# Designing a minibinder against a LexA DNA-binding domain protein

The target is a LexA repressor DNA-binding domain-containing protein from a Candidatus Saccharibacteria bacterium.

Target sequence: MRERTTKKQQELLQYISEFLNEHNYAPSYREIMVALGYKSVSTVAVHVDGLISKGYLTKSDKSARSIRMAMEATGDNGHIAWLRTEITRRETAGASEEDLVTLRKAMELLEKQ

Starting binder sequence: NIIDDLIKVYRRLRRIFRRMFRKMNGGGDDDDDDDDDEDYSDEDIRFIFGFMRIARSLRRRIRRALRNQ

Here is the predicted structure of the unmutated complex.
Amino acid sequence: MRERTTKKQQELLQYISEFLNEHNYAPSYREIMVALGYKSVSTVAVHVDGLISKGYLTKSDKSARSIRMAMEATGDNGHIAWLRTEITRRETAGASEEDLVTLRKAMELLEKQ
Amino acid sequence: NIIDDLIKVYRRLRRIFRRMFRKMNGGGDDDDDDDDDEDYSDEDIRFIFGFMRIARSLRRRIRRALRNQ
Repeated sequence: MRERTTKKQQELLQYISEFLNEHNYAPSYREIMVALGYKSVSTVAVHVDGLISKGYLTKSDKSARSIRMAMEATGDNGHIAWLRTEITRRETAGASEEDLVTLRKAMELLEKQ
Repeated sequence: NIIDDLIKVYRRLRRIFRRMFRKMNGGGDDDDDDDDDEDYSDEDIRFIFGFMRIARSLRRRIRRALRNQ
């Protein structure tokens, strides 16, 4: 899906993705409102619905706790292959050595059991 | 040791992830619907999702390693 996001929606997506990265549950609408400085929970819900309609998020029910990233839910091999491709892309684009070392180390650690 | 390595890599990945979001958002205190969508592509969003999967996998390994300590 090739839909653009607004600046506000990108901030929201970043917050949700970082929260899900650190927790096994999604943030509530009130937590989002407080963290990003929105004036109401209704405004948060509108932006979340926008990201869902654009295909970046999914919900299984009306609860904010059911928010998930619209990601492939397959096993670990898919993300390692993605990482290998991403390292190559960044090498070609001239990314910083610090970033490349970090990405390579991440791949090395993930390939070990 | 392996736990220290995992934690260091996880923290650095989070830093890269936050830096990418800042660049995609223009990096300023511009707000509102400055909707210059040419700054953001499907590939940038797919990159965010890929990073999240990597970071989550590392976090799971850290938790497993701490449990076995």

The site is largely helical and mixes polar and nonpolar side chains. It includes target residues from R4 to N24, around Y56, and from R68 to the C-terminus. The 69-residue binder has two helices joined by an acidic loop, and it begins without a reliably predicted position on the target.

All structures and binding changes here come from computation, with no laboratory measurement. Each variant is built on the running best and compared with it.

## R56->S

Binder R56, in helix 2, has no dependable partner while the binder is unplaced. Predicted binding hardly changes. The serine forms a hydrogen bond with target N21, apparently too little to anchor the helix, and the edit is set aside.

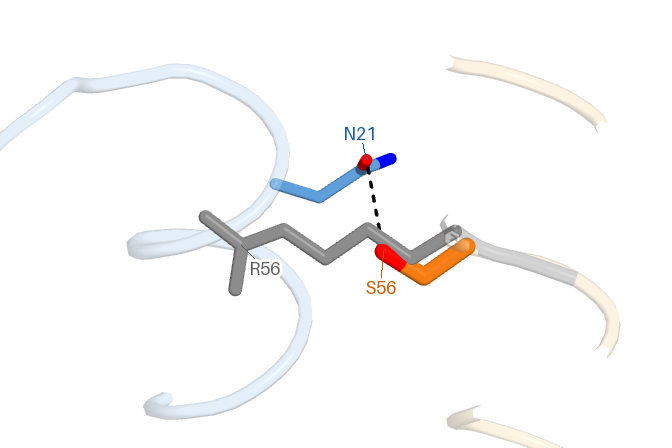
R56->S beside target N21, with the old binder overlaid on the new pose, the old side chain gray, the new one orange and target residues blue. Dashes in these pictures mark polar contacts in a single prediction; the text follows the consensus of the predictions, so the two can differ.

## L58->Q

Binder L58, also in helix 2 and without known contacts, becomes polar. The result is a predicted loss, and the edit is dropped. The pose remains uncertain, so losing a useful hydrophobic side chain is only a possible explanation.

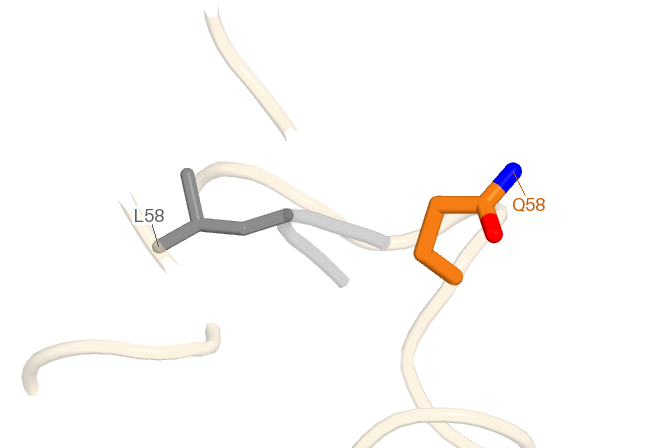
L58->Q, with the old binder overlaid on the new pose and no target residue near enough to draw.

## R63->I

Late in helix 2, binder R63 has no established contact. Predicted binding stays level with the running best, which stands. The isoleucine just grazes target N24 and probably buries little surface.

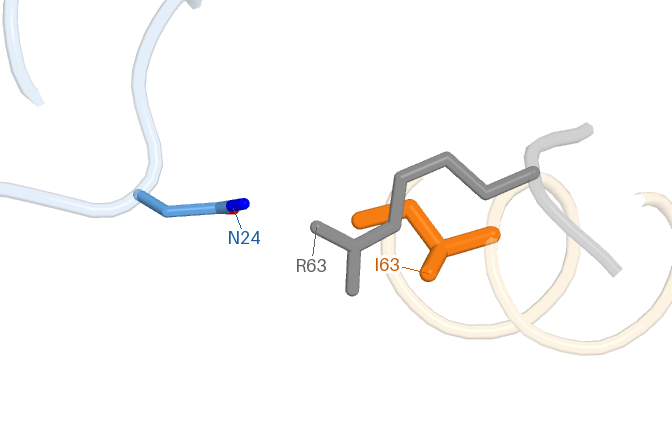
R63->I beside target N24.

## R53->K

This edit keeps the positive charge at binder position 53 in helix 2, where no partner is known. It brings neither a predicted gain nor a loss and is not kept. The binder's placement is still unresolved.

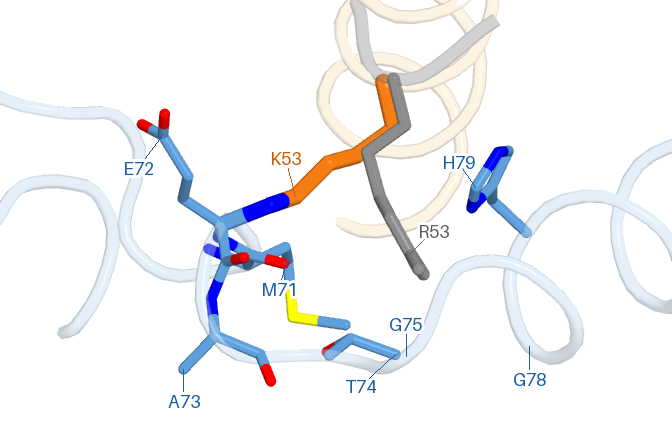
R53->K near target M71, E72 and H79.

## R46->M

Binder R46, early in helix 2 and with no reliable contacts, trades its charge for a flexible nonpolar chain. The prediction is essentially unchanged. No trustworthy pose emerges, and the arginine stays.

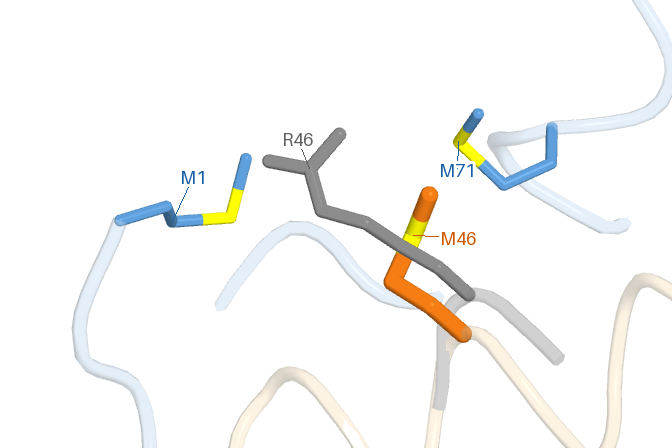
R46->M near target M1 and M71.

## R12->L

In helix 1, binder R12 likewise has no defined partner. Leucine here is predicted to destabilize the complex and is rejected. With the pose still uncertain, contacts cannot explain why.

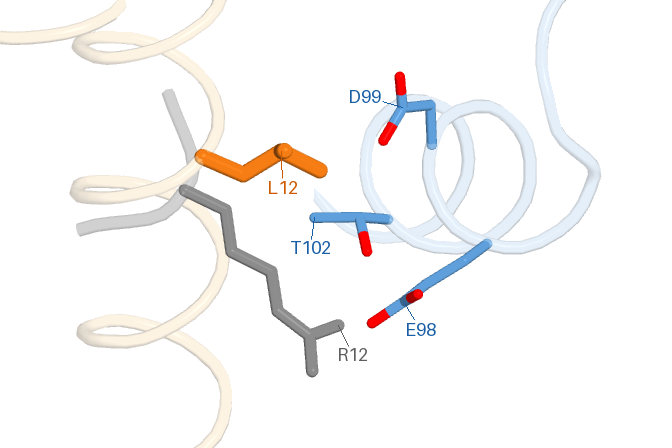
R12->L near target E98, D99 and T102.

## D29->S + R53->K

Binder D29 lies in the loop and R53 in helix 2, neither with known contacts. Together the edits leave predicted binding about the same, and neither is retained. S29 brushes target K7, while K53 rests against target M71, E72 and H79, to no evident benefit.

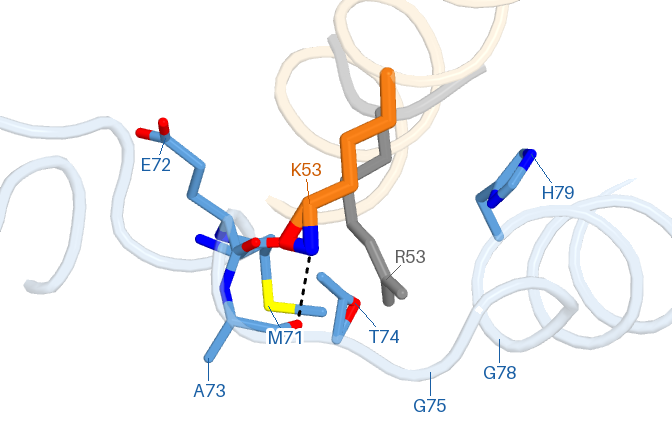
R53->K, from the paired edits, near target M71, E72 and H79.

## I54->L

Binder I54, in helix 2 and without an assigned partner, is swapped for its isomer. No appreciable change is predicted, so isoleucine remains. The leucine lies against target L83 and L110, where the two similarly hydrophobic residues may serve equally well.

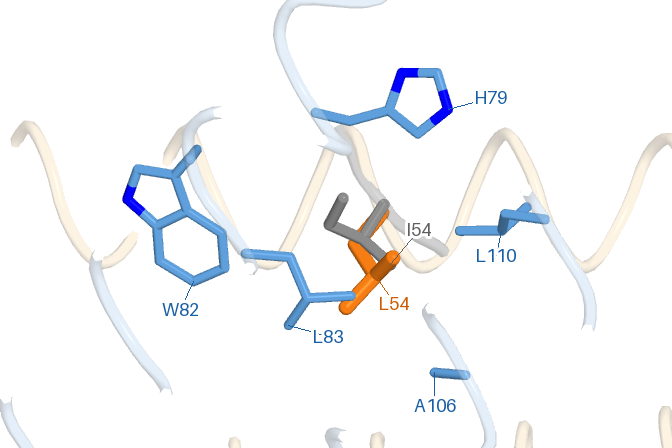
I54->L among target H79, W82, L83, A106 and L110.

## R12->Q + R59->F

These edits remove a positive charge from each binder helix, at positions with no reliable contacts. The pair is neutral in the prediction and is left behind. The pose stays undefined, and the separate effects are unknown.

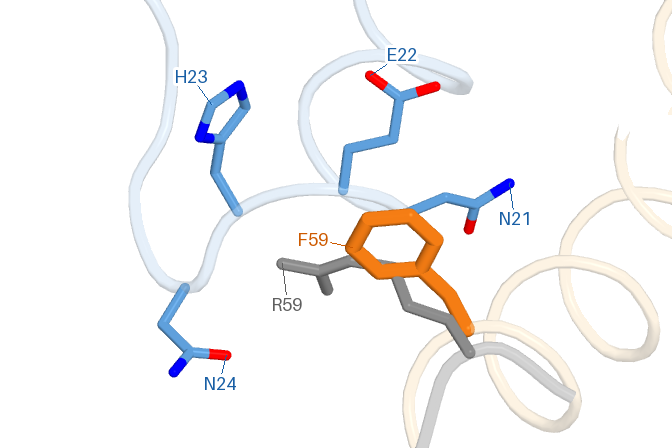
R59->F near target N21, E22, H23 and N24.

## D31->E

Binder D31, a loop residue with no known partner, lengthens by one carbon and keeps its charge. Predicted binding holds steady, the placement remains uncertain, and the starting design continues as the running best.

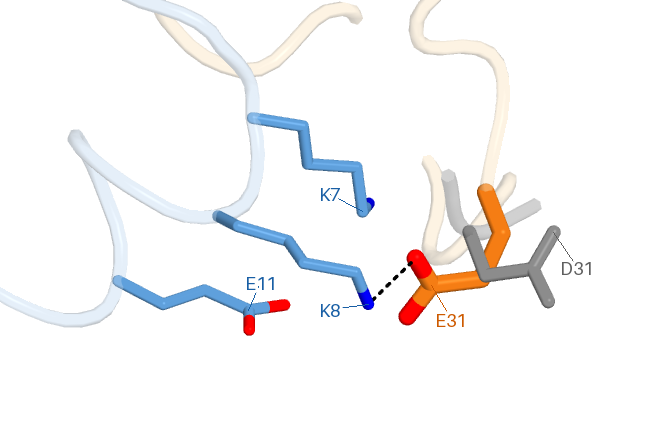
D31->E near target K7, K8 and E11.

## R56->I

Binder R56 in helix 2, still without a dependable contact, now becomes branched and hydrophobic. A large predicted gain follows, making this the running best.

I56 packs against target N21 and M69. Serine also removed the charge here without a predicted benefit, so the likely advantage is nonpolar bulk, which can cover the methionine and the side of the asparagine.

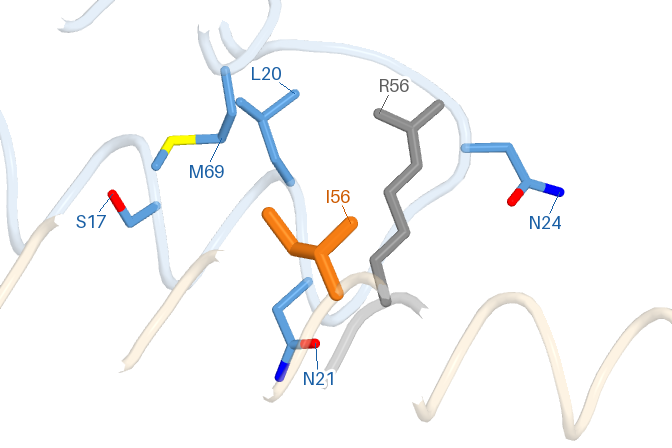
R56->I among target S17, L20, N21, N24 and M69.

## V9->T

Binder V9, in helix 1, sits against target K105, A106 and L109. Threonine is predicted to stabilize the complex and is carried forward.

T9 keeps the same neighbours, as suits a side chain shaped like valine. Binder D5 gains a salt bridge to target K105, while binder R59 loses its packing and backbone hydrogen bond with target N21. A small shift favoring the salt bridge may explain the result.

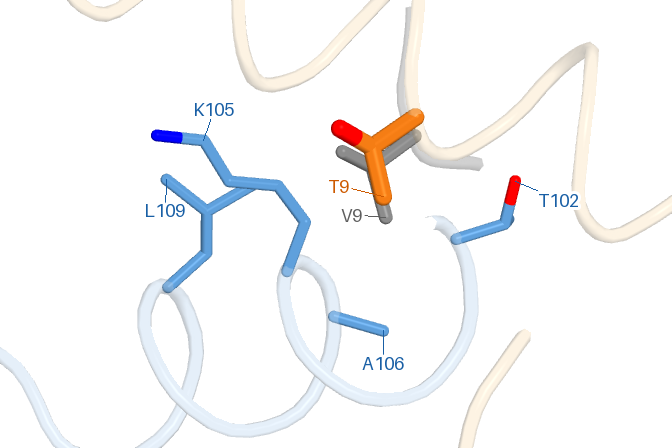
V9->T beside target T102, K105, A106 and L109.

## D39->T

Binder D39, in the loop, makes no persistent contact with the target. Replacing it gives a predicted loss, so the aspartate stays. T39 also lacks a steady partner, and binder R59 regains packing against target N21. These contacts do not account for the outcome.

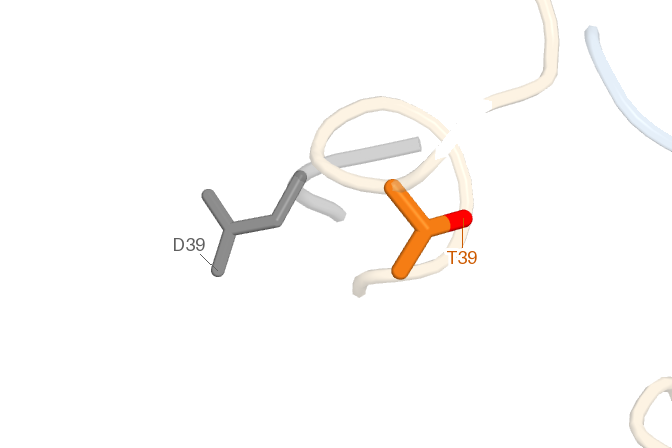
D39->T, with no target residue near enough to draw.

## D31->E + R53->S

Binder D31 in the loop has no lasting contact, whereas R53 in helix 2 packs against target M71 and H79. The pair yields a predicted gain, and both edits enter the running best.

E31 still has no steady partner, and S53 retains only target M71. Binder F49 now reaches M71 too, and binder F51 meets target E86. Against this, binder F47 leaves target W82, binder I54 leaves target L110, and binder S57 loses its hydrogen bond to target H79. Binder R19 also approaches the like-charged target R90.

The smaller serine may let helix 2 settle differently. However, D31->E was tried alone only before the binder had a reliable pose, so neither edit can take the credit.

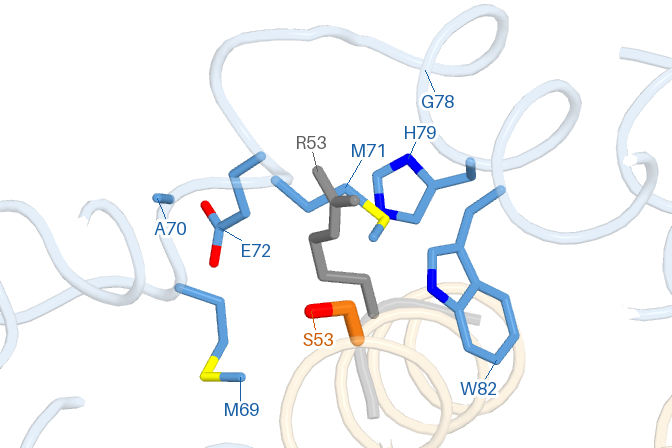
R53->S, from the paired edits, near target M69, M71, H79 and W82.

## L6->F + F49->L

Binder L6 in helix 1 touches target L109, and binder F49 in helix 2 spans target Y56, M69, A70 and M71. Exchanging their residue types produces a large predicted loss, and both edits are discarded.

F6 still touches target L109. L49 keeps target Y56 and M69 and adds target L13, but no longer reaches A70 or M71. Elsewhere, binder F17 loses target Q14, binder I48 loses target Q10, and binder D42 approaches the like-charged target E3. Leucine may cover this broad patch less well than a ring, although the added bulk at position 6 could also be responsible.

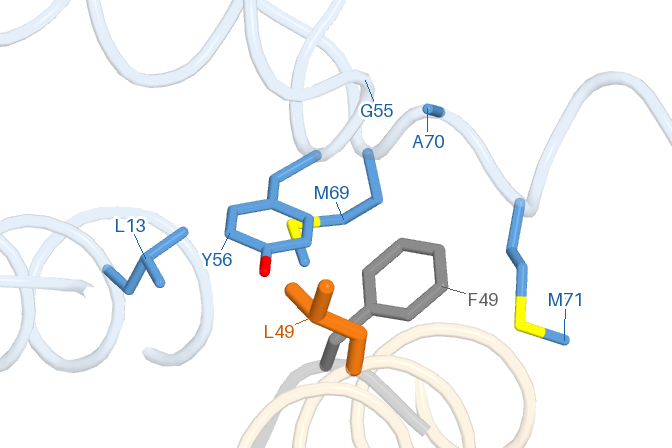
F49->L among target L13, Y56, M69, A70 and M71.

## Y10->F + R60->S

Binder Y10 in helix 1 both packs against and hydrogen-bonds to target N21. Binder R60 in helix 2 forms a salt bridge with target E72, close to the like-charged target R68. The variant is predicted to destabilize the complex and is not adopted.

F10 keeps the packing but lacks the hydroxyl for the hydrogen bond, and S60 has no steady contact. Losing either polar interaction, or both, plausibly outweighs the relief of charge repulsion.

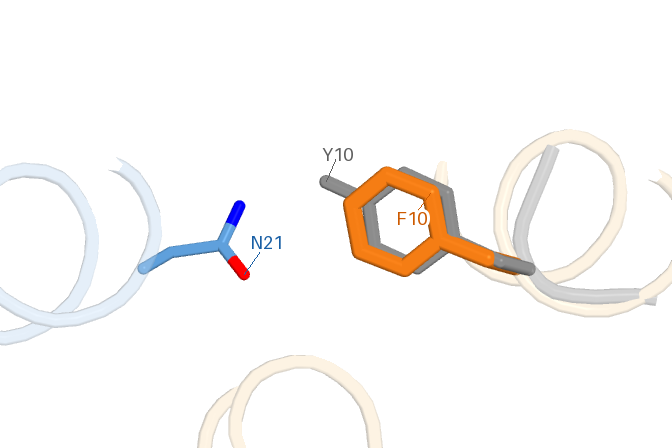
Y10->F beside target N21.

## The resulting design

The best design overall carries V9->T + D31->E + R53->S + R56->I. It has a confidently modelled interface and a large predicted gain over the start.

Final binder sequence: NIIDDLIKTYRRLRRIFRRMFRKMNGGGDDEDDDDDDEDYSDEDIRFIFGFMSIAISLRRRIRRALRNQ

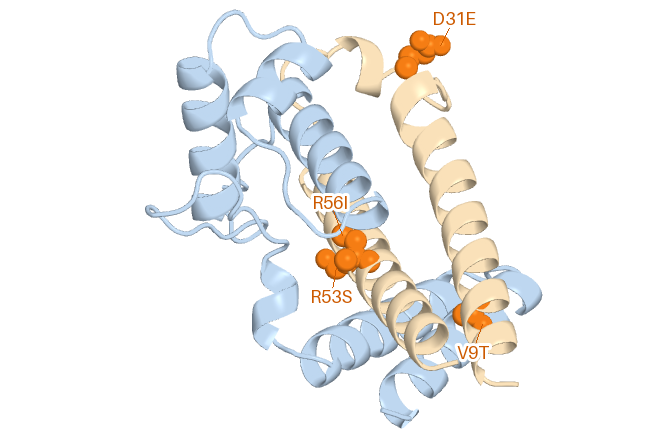
The whole final complex, with the target pale blue, the binder pale orange and the side chains that differ from the start as orange spheres.

## What this target wants from a binder

Most clearly, the predictions favor a hydrophobic side chain at binder position 56, where isoleucine finally contacts target S17, L20, N21 and M69. Arginine and serine both fall short there.

Other nonpolar residues of helix 2 extend the modelled interface. Binder F49 covers target Y56 and M69 through M71, binder F51 and I54 flank target W82, and binder L58 meets target L110. In helix 1, threonine is preferred to valine at position 9, beside the salt bridge from binder D5 to target K105. Serine at binder position 53 is favored together with E31.

The predictions argue against glutamine at binder position 58, leucine at 12 and threonine at 39. They also disfavor exchanging binder L6 and F49, or removing the Y10 hydroxyl and the R60 charge together, though these pairs leave individual contributions open.